# Reading a Nanobody Interface on a Barstar-Like Domain

The target is a barstar (barnase inhibitor) domain-containing protein from unclassified *Actinoplanes*. The binder is a nanobody, a single antibody domain that reaches its target mainly through three loops, CDR1 to CDR3.

The site poses a mixed chemical problem. A greasy strip of β-strand lies beside a proline-containing loop, and around them sit acidic, basic and amide side chains. A binder must cover the greasy part without burying unpaired charge, and must answer the polar groups at the rim.

Structures and outcomes here are all computational predictions; no binding was measured in the laboratory.

Target sequence: MTKPPERGVEPLWDRWRTDPPETVNTWAELPAGQREAWLEVASKYRWRNPLRRGTRHARHGEELPVLILDGRYATDLASVYCALGEAVNGPGGYYGSNPYALRDCLHGGEPNYFGLPAPFILVWQAYEVALQHVDEIGLGAVLGMLAESGVRLEKQ

Starting binder sequence: EVQLVESGGGLVQAGGSLRLSCAASGRTSGIKQMGWFRQAPGKERTFVARISWSDGYTYYADSVKGRFTISRDNAKNTVYLQMNSLKPEDTAIYYCAALALGSDGRLYYYWGQGTQVTVSS

A model of the two together, with the target as the first chain:
Amino acid sequence: MTKPPERGVEPLWDRWRTDPPETVNTWAELPAGQREAWLEVASKYRWRNPLRRGTRHARHGEELPVLILDGRYATDLASVYCALGEAVNGPGGYYGSNPYALRDCLHGGEPNYFGLPAPFILVWQAYEVALQHVDEIGLGAVLGMLAESGVRLEKQ
Amino acid sequence: EVQLVESGGGLVQAGGSLRLSCAASGRTSGIKQMGWFRQAPGKERTFVARISWSDGYTYYADSVKGRFTISRDNAKNTVYLQMNSLKPEDTAIYYCAALALGSDGRLYYYWGQGTQVTVSS
């Protein structure tokens, strides 16, 4: 494992080393401007603790699996990635922190050790929260990457 | 593993009402949501309404808001779609859908066979 996260995220990293999140949405307890730190810790924790089993893409003719994104707290771009990481990989889960990282997760190898790869259905609950609060260009980049990768989005 | 049976479709005049029912059986403990989609002749299947199994939260397509109401009978694993103020544009095959856990632990849509709703002008 590479060295610990940068200064400024050390309290989160120290906590996660011994007590990783067991429930979703704990990142929402951080002030909105500090949720990038959550993403950095989640990414480094995943690197240190890779998924034990890989996943595969849905094959032609198979039903698509469905993931549910809880959008209630998705008020900035970092929060969107926090919620998405947990939709895919559970509490403290990571699934990218920028469009390039998201693309890598969606199109990982076969098997994919980043989580469920595209294609899948994403049910985005409370989508209006992101629509009202997240930077339009940043949200557009996330939506565009999902669409280009074969993710079928259901806004709710 | 989840089986869905729709009922209540039929022919009705514009402005009329119908109530659709969908009973779930089989592996029902994993159901997270139930809802309705519809497919008009020559069109893609589209979302109509859903209800969350845990808290009863509902969500509707814009085209049916205020006219359709989805509800659930917890004891019977059954959902209902009350369709009021029906329009010819509502003519479609209505499919019940469940969003439920599969044997691999992932969520999937499960579908009924559909029930025809025809609204005459």
């Amino acid at each position: 494992m590479t060295k610990p996260p940068e200064r400024g995220v050390e309290p989160l990293w120290d906590r996660w080393r011994t007590d990783p999140p067991e429930t979703v949405n704990t990142w929402a307890e951080l002030p909105a401007g500090q949720r990038e730190a959550w993403l950095e810790v989640a990414s480094k924790y995943r690197w240190r603790n890779p998924l034990r089993r890989g996943t595969r893409h849905a094959r032609h003719g198979e039903e698509l699996p469905v993931l549910i994104l809880d959008g209630r707290y998705a008020t900035d771009l970092a929060s969107v990635y926090c919620a998405l990481g947990e939709a895919v990989n559970g509490p403290g889960g990571y699934y990218g922190s920028n469009p390039y990282a998201l693309r890598d997760c969606l199109h990982g190898g076969e098997p994919n050790y980043f989580g469920l790869p595209a294609p899948f259905i994403l049910v985005w609950q409370a989508y209006e929260v992101a629509l009202q609060h997240v930077d339009e260009i940043g949200l557009g980049a996330v939506l565009g990457m999902l669409a280009e990768s074969g993710v079928r989005l259901e806004k709710q | 593993e989840v089986q869905l049976v729709e009922s209540g479709g039929g022919l009705v005049q514009a402005g009329g009402s119908l109530r659709l029912s969908c009973a779930a059986s089989g592996r029902t403990s994993g159901i997270k949501q139930m809802g309705w989609f519809r497919q008009a002749p020559g069109k893609e299947r589209t979302f109509v309404a859903r209800i969350s199994w845990s808290d009863g939260y509902t969500y509707y397509a814009d085209s049916v808001k205020g006219r359709f109401t989805i509800s659930r009978d917890n004891a019977k694993n059954t959902v209902y779609l009350q369709m009021n103020s029906l329009k010819p544009e509502d003519t479609a095959i209505y499919y019940c859908a469940a969003l439920a856990l599969g044997s691999d632990g992932r969520l999937y849509y499960y579908w009924g066979q559909g029930t025809q709703v025809t609204v005459s002008s």

Numbering runs sequentially along each chain. In the starting model, CDR3 does most of the work. Binder L99 and L107 cover target V66 and I68, and L107 also pairs backbone to backbone with V66. Binder R106 lies against target P65 and L116, Y108 against L64 and P65, and Y109 against V66, I121 and E154, with a hydrogen bond to E154. From CDR2, binder R50 hydrogen-bonds to target Q156, and Y59 rests on it.

Each variant is compared with the template, the best design so far. A replacement is carried forward only if the prediction improves.

## 1. Y108S with Y109L

Two neighboring CDR3 tyrosines change together. Binder Y108 covers target L64 and P65; Y109 touches V66, I121 and E154 and hydrogen-bonds to E154.

The pair, compared with the template, produces much looser predicted binding, and the template stands. The model no longer places either new side chain reliably. A likely reason is the loss of two aromatic rings at once, though the pair cannot show which matters more.

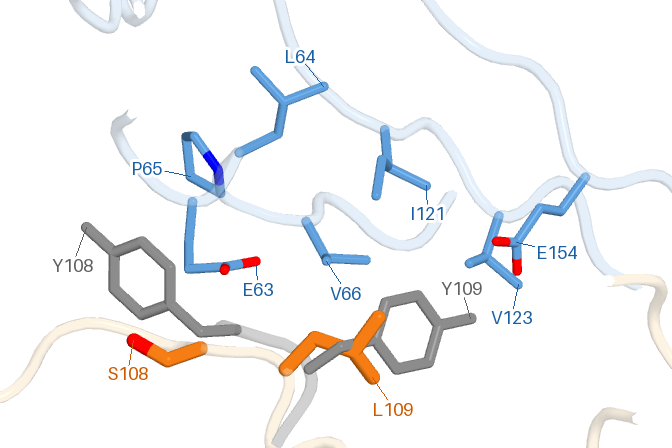
Y108S and Y109L laid onto the earlier design's pose, with the old side chains gray, the new ones orange, and target residues including L64, P65, V66 and E154 blue. Dashes in these pictures mark polar contacts in a single prediction; a bond that most other predictions lack is treated as absent in the text.

## 2. Y108V

Now Y108 changes alone, from a large aromatic side chain to a small, branched, greasy one. The tyrosine sits on target L64 and P65.

When you put Y108V into the binder, predicted affinity for the target falls sharply, so Y108 stays. Valine's position is too uncertain to read any contacts. It is probably too small to replace the ring.

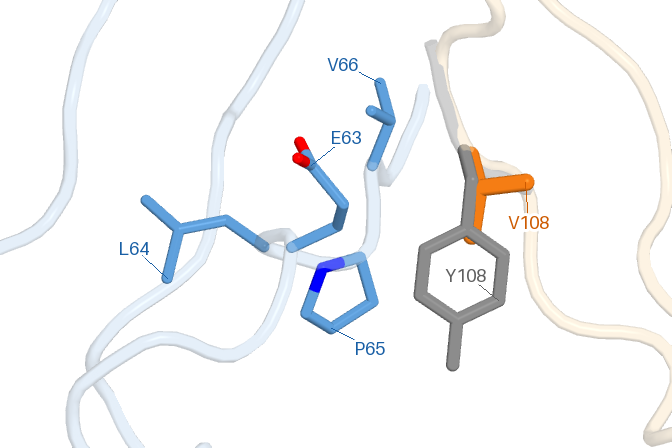
Y108V laid onto the earlier design's pose, near target E63, L64, P65 and V66.

## 3. Y108I

Isoleucine goes into the same place, facing the same target L64 and P65. It is bulkier than valine but still has no ring.

Predicted affinity is down: a plain loss, and the template is kept. Again the model gives no dependable placement. Greasiness alone seems not to be enough here, which suggests that the aromatic ring itself contributes.

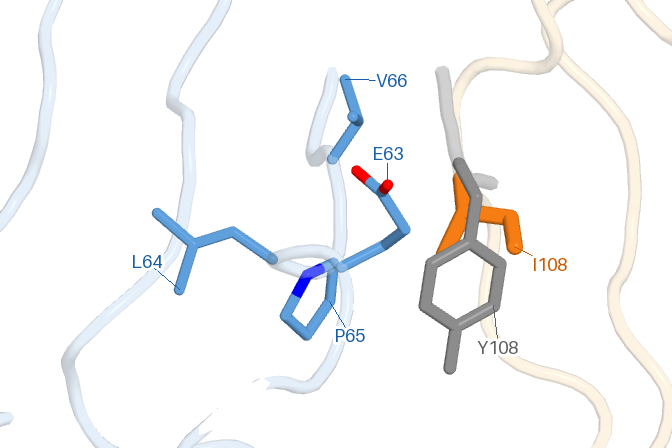
Y108I near target E63, L64, P65 and V66.

## 4. R106Y with Y110R

An arginine and a tyrosine, both in CDR3, are replaced in one step. Binder R106 lies on target P65 and L116; Y110 has no steady contact with the target.

The pair leaves the binder much stronger by prediction, and becomes the new template. Y106 now covers target R56, P65, L67 and L116 and hydrogen-bonds to R52. R110 forms a salt bridge with E63, and the unchanged Y108 gains a hydrogen bond to R56. Opposite charges meeting at E63 may well help, but the two replacements cannot be credited separately.

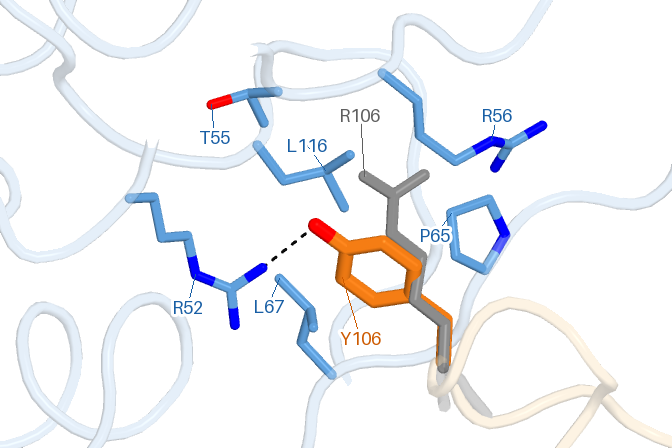
R106Y near target R52, R56, P65, L67 and L116.

## 5. Y106F

This replacement removes only the hydroxyl group from the new tyrosine. In the template, binder Y106 hydrogen-bonds to target R52 and touches R56, P65, L67 and L116.

Carrying Y106F, the binder is, in relation to the template, essentially unchanged in predicted binding, and Y106 is retained. Phenylalanine keeps P65 and L116 but loses the rest. The hydrogen bond to R52 therefore appears to add little.

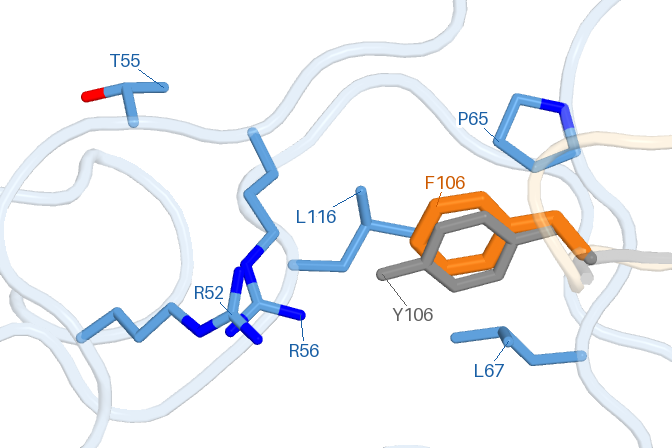
Y106F near target R52, R56, P65, L67 and L116.

## 6. L99R

Binder L99, in CDR3, covers target V66 and I68. Arginine puts a long, positively charged side chain there.

L99R seems to diminish affinity severely in the prediction, and is not carried forward. Arginine's placement cannot be trusted. The probable cause is a charge set against a greasy patch that offers it no partner.

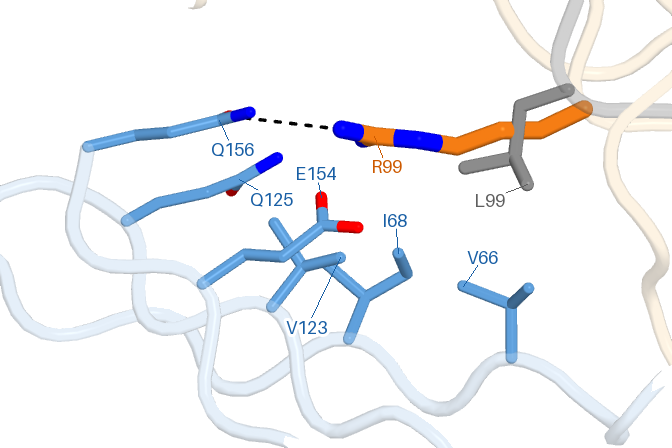
L99R near target V66, I68, V123, Q125, E154 and Q156.

## 7. L99Y

The same leucine, still on target V66 and I68, becomes tyrosine: larger, aromatic and able to hydrogen-bond.

L99Y, compared with the template, produces far looser predicted binding, so L99 remains. Yet the contacts look richer. Y99 still covers V66 and I68 and adds a hydrogen bond to Q156, while binder Q33 hydrogen-bonds to target Q125 and binder Y57 touches R72. These contacts do not explain the loss, a reminder that counting interactions is not the same as judging an interface.

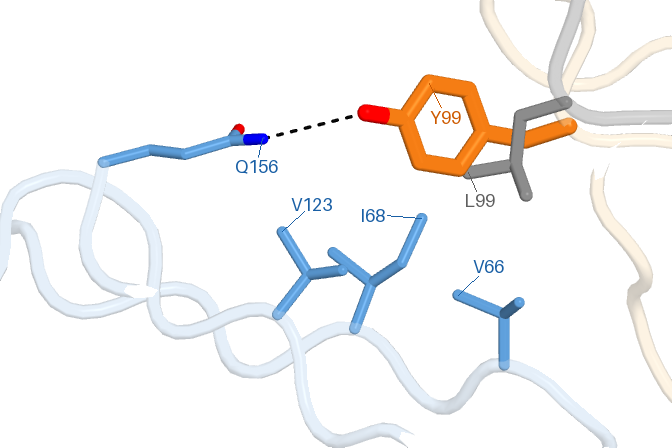
L99Y near target V66, I68, V123 and Q156.

## 8. L99W with L107M

Both leucines on the greasy strip change. Each touches target V66 and I68, and L107 also holds the backbone pairing with V66.

When you put this pair into the binder, predicted affinity for the target drops heavily, and neither replacement is kept. Neither new side chain settles into a believable position. Tryptophan's extra bulk is a reasonable suspect, but methionine's share is unknown.

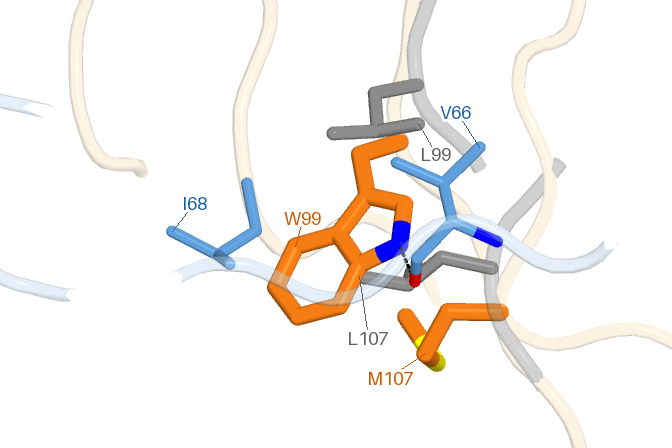
L99W and L107M near target V66 and I68.

## 9. L107D with R110Y

Binder L107 meets target V66 and I68, partly through its backbone; R110 holds a salt bridge with E63. The replacements put an acid in the first place and a neutral ring in the second.

Predicted affinity is down by a wide margin, and the template stands. Both new residues are poorly defined in the model. Aspartate's charge is ill suited to a greasy strip, though losing the salt bridge may also contribute.

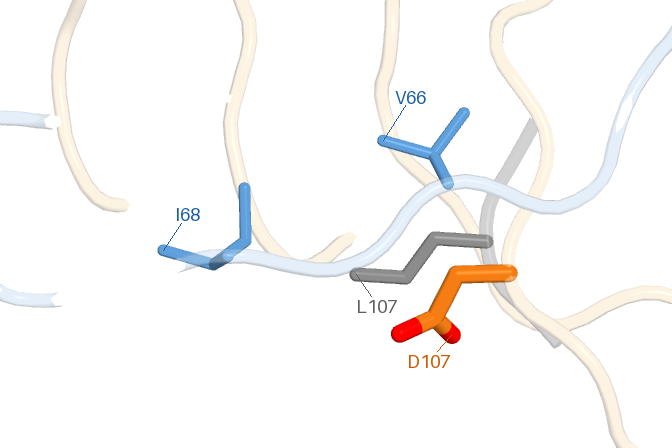
L107D near target V66 and I68.

## 10. L99F with Y108S

Binder L99 covers target V66 and I68. Y108 touches E63, L64 and P65 and hydrogen-bonds to R56. One replacement adds a ring, the other removes one.

The pair leaves the binder much weaker by prediction, and it is dropped. No trustworthy contacts emerge at either position. Serine is probably too small to cover what the tyrosine covered, but the effect of L99F cannot be separated out.

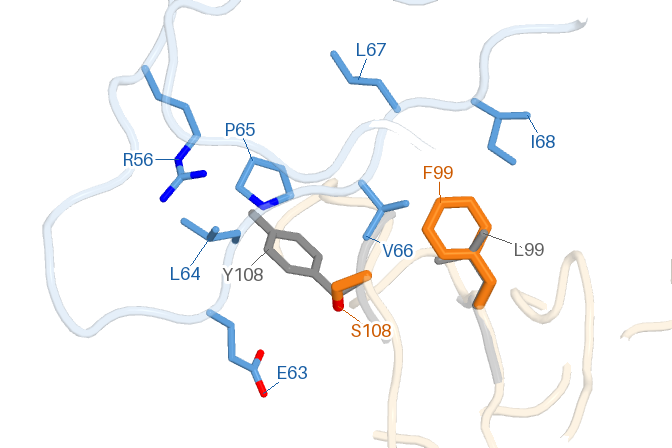
L99F and Y108S laid onto the earlier design's pose, near target R56, E63, L64, P65, V66 and I68.

## 11. Q33W with L107F

Binder Q33, in CDR1, makes only slight contact with target I68 and Q125. L107 lies on V66 and I68 and pairs with V66 through its backbone. Both positions receive large aromatic side chains.

Carrying the pair, the binder is, in relation to the template, about level in predicted binding, so the template is kept. W33 still has only a light touch on I68, and F107 keeps the backbone pairing but not the side-chain packing. The surviving backbone bond may be what preserves binding.

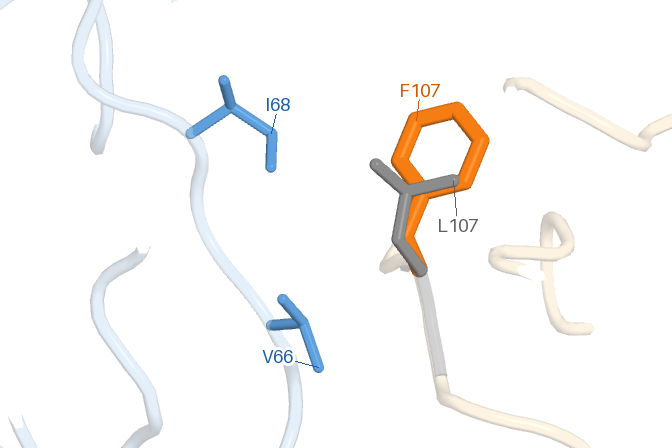
L107F near target V66 and I68.

## 12. Y106R with Y109K

The first replacement restores the starting residue. Binder Y106 touches target R56, P65, L67 and L116 and hydrogen-bonds to R52; Y109 touches V66, I121 and E154, with a hydrogen bond to E154.

The pair seems to diminish affinity, a plain predicted loss, and goes no further. R106 keeps only P65. K109 forms a salt bridge with E154, and binder F37 comes to rest on E154, but Y108 loses its hydrogen bond to R56. Lysine answers the acid but lacks the ring that covered V66 and I121, a likely part of the cost.

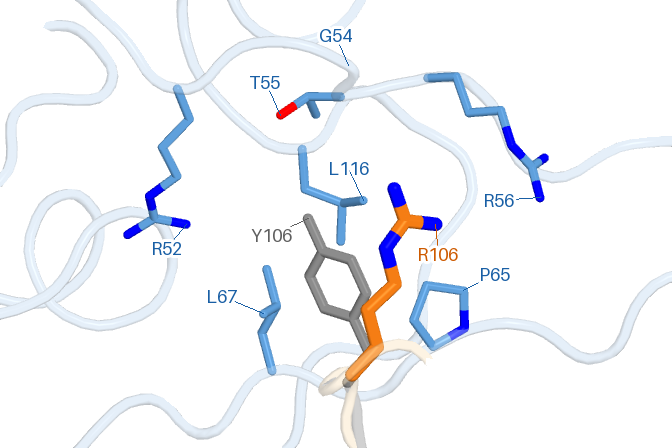
Y106R near target R52, R56, P65, L67 and L116.

## 13. L107Y with Y108E

Binder L107 holds target V66 and I68, with its backbone bond to V66. Y108 touches E63, L64 and P65 and hydrogen-bonds to R56. Here a ring arrives at one position while an acid replaces a ring at the next.

The pair, compared with the template, produces greatly weakened predicted binding, and the template stays. Neither residue is placed with any certainty. E108 would bring negative charge near target E63, a plausible source of repulsion, but L107Y may share the blame.

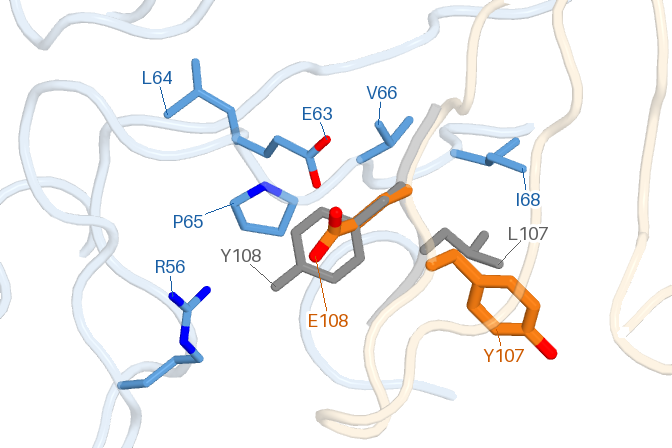
L107Y and Y108E laid onto the earlier design's pose, near target R56, E63, L64, P65, V66 and I68.

## 14. Y59F with R110P

Binder Y59, in CDR2, rests on target Q156; R110 forms the salt bridge with E63. One replacement removes a hydroxyl, the other a positive charge.

When you put this pair into the binder, predicted affinity for the target falls a long way, and both original residues remain. The model offers no firm contacts for either newcomer. Proline cannot pair with E63, which probably hurts, though Y59F is not cleared.

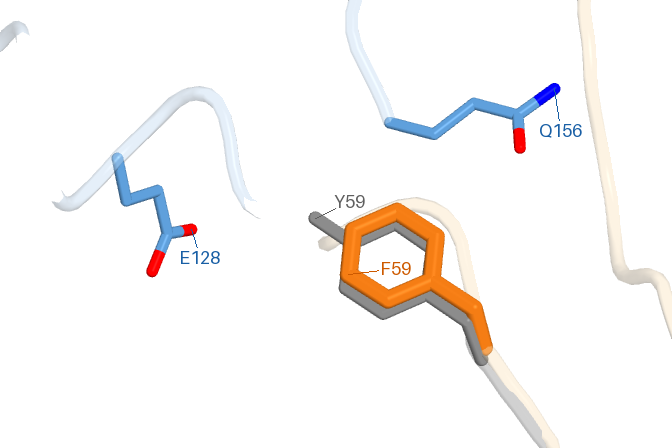
Y59F laid onto the earlier design's pose, near target E128 and Q156.

## 15. R50L with L99Y

In the template, binder R50 touches target Q125 and hydrogen-bonds to Q156, while L99 covers V66 and I68. Leucine enters CDR2 as tyrosine returns to position 99.

Predicted affinity is far down, and the template is unchanged. Neither side chain can be located with confidence. L99Y alone was already very costly on this same template, so the result says little about R50L, although leucine cannot hydrogen-bond to Q156 through its side chain.

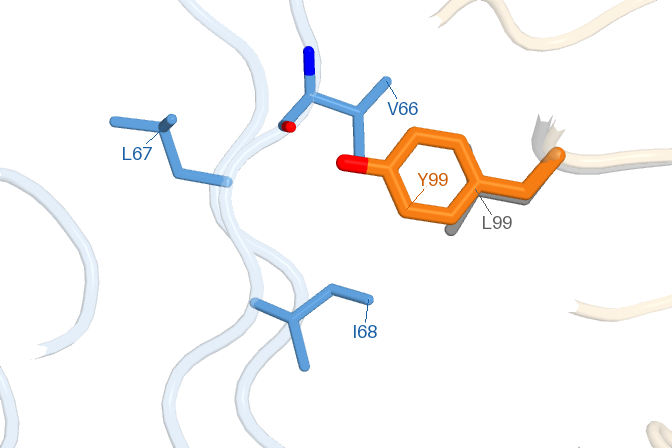
L99Y laid onto the earlier design's pose, near target V66, L67 and I68.

## 16. Y106L with L107V

Binder Y106 touches target R56, P65, L67 and L116 and hydrogen-bonds to R52. L107 covers V66 and I68 and pairs with V66 through its backbone. Both replacements are smaller and purely greasy.

The pair leaves the binder stronger by prediction, a plain gain, and becomes the new template. L106 keeps P65 and L116; V107 keeps V66 and the backbone pairing. Binder Q33 gains a hydrogen bond to target Q125, while Y108 loses the one to R56. Compact greasy side chains appear to suit this stretch, but the credit is shared.

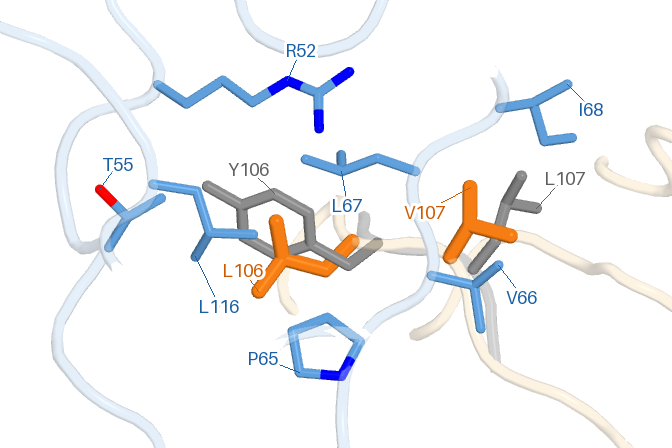
Y106L and L107V near target R52, P65, V66, L67, I68 and L116.

## 17. R50N

Binder R50 touches target Q125 and hydrogen-bonds to Q156. Asparagine is shorter and uncharged, but still polar.

Carrying R50N, the binder is, in relation to the template, improved in predicted binding, again plainly, and N50 is carried forward. It keeps the hydrogen bond to Q156. Nearby, binder Q33 now touches target I68, Y57 touches R72 and Y59 touches Q125, while V107 loses its side-chain contact with V66. A short amide may satisfy Q156 while leaving its neighbors more room.

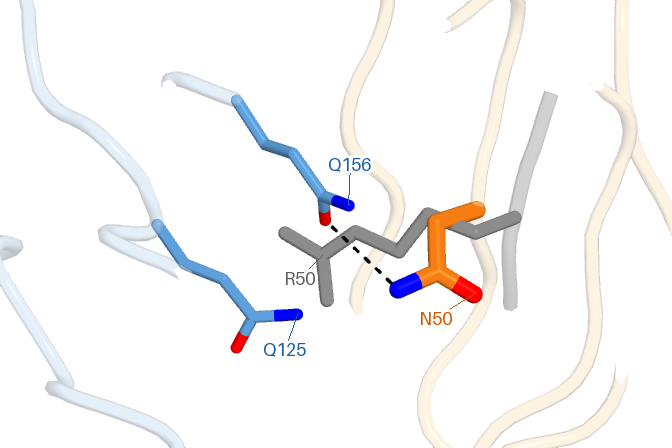
R50N near target Q125 and Q156.

## 18. D104E

Binder D104, in CDR3, has no steady contact with the target. Glutamate keeps the negative charge and adds length.

D104E seems to leave affinity intact in the prediction, and D104 is retained. E104 does reach target R56 and forms a salt bridge. The new attraction may be offset by the cost of stripping water from both charges.

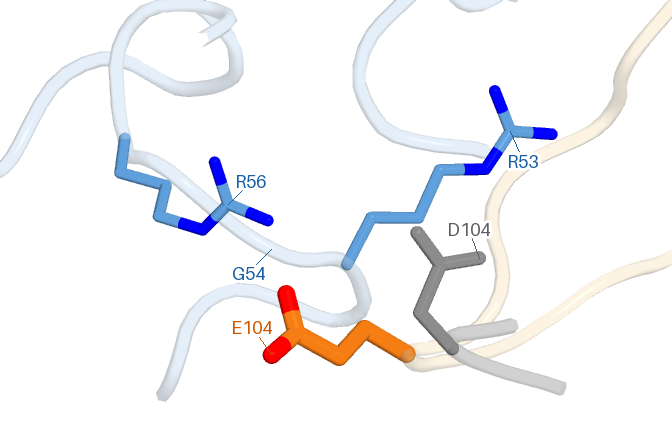
D104E near target R53, G54 and R56.

## The best design and what this target wants

The best design is the template from variant 17. It differs from the start by R50N, R106L, L107V and Y110R, and its predicted binding is far stronger.

Final binder sequence: EVQLVESGGGLVQAGGSLRLSCAASGRTSGIKQMGWFRQAPGKERTFVANISWSDGYTYYADSVKGRFTISRDNAKNTVYLQMNSLKPEDTAIYYCAALALGSDGLVYYRWGQGTQVTVSS

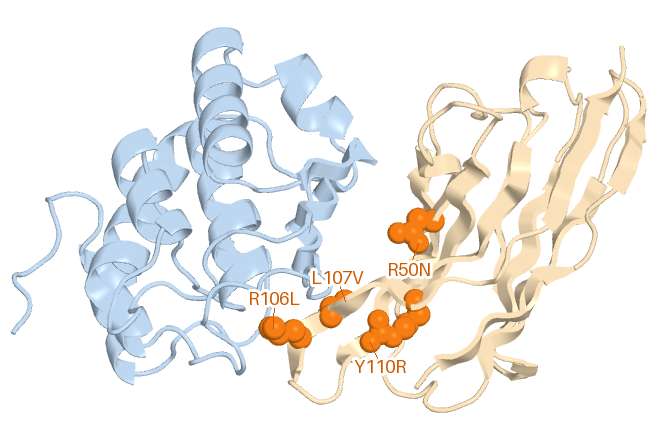
The whole final complex, with the target pale blue, the binder pale orange, and the side chains that differ from the start shown as orange spheres.

The predictions favor a greasy center with a polar rim. At binder position 99, facing target V66 and I68, keep leucine: arginine and tyrosine each fail badly alone, while tryptophan and phenylalanine fail in company. Position 107 needs its backbone bond to V66. Valine fits within an improved pair and phenylalanine within a neutral one; aspartate, methionine and tyrosine appear only in losing pairs.

Position 108 wants tyrosine over target L64 and P65, since valine and isoleucine both lose alone. Position 109 is best left as tyrosine, which meets both V66 and E154, though its replacements were tested only in pairs. Position 106 tolerates phenylalanine in place of tyrosine, and leucine belongs to an improved pair, so greasy contact with P65 seems to matter more than a hydrogen bond to R52.

At the rim, arginine at 110 pairs with target E63, and every pair that removes it loses. Asparagine at 50 suits Q156. Tyrosine at 59, beside Q125 and Q156, is prudent to keep, though never tested alone. Avoid unpaired charge over the greasy strip, acids near E63, and the assumption that one more salt bridge or hydrogen bond must strengthen binding.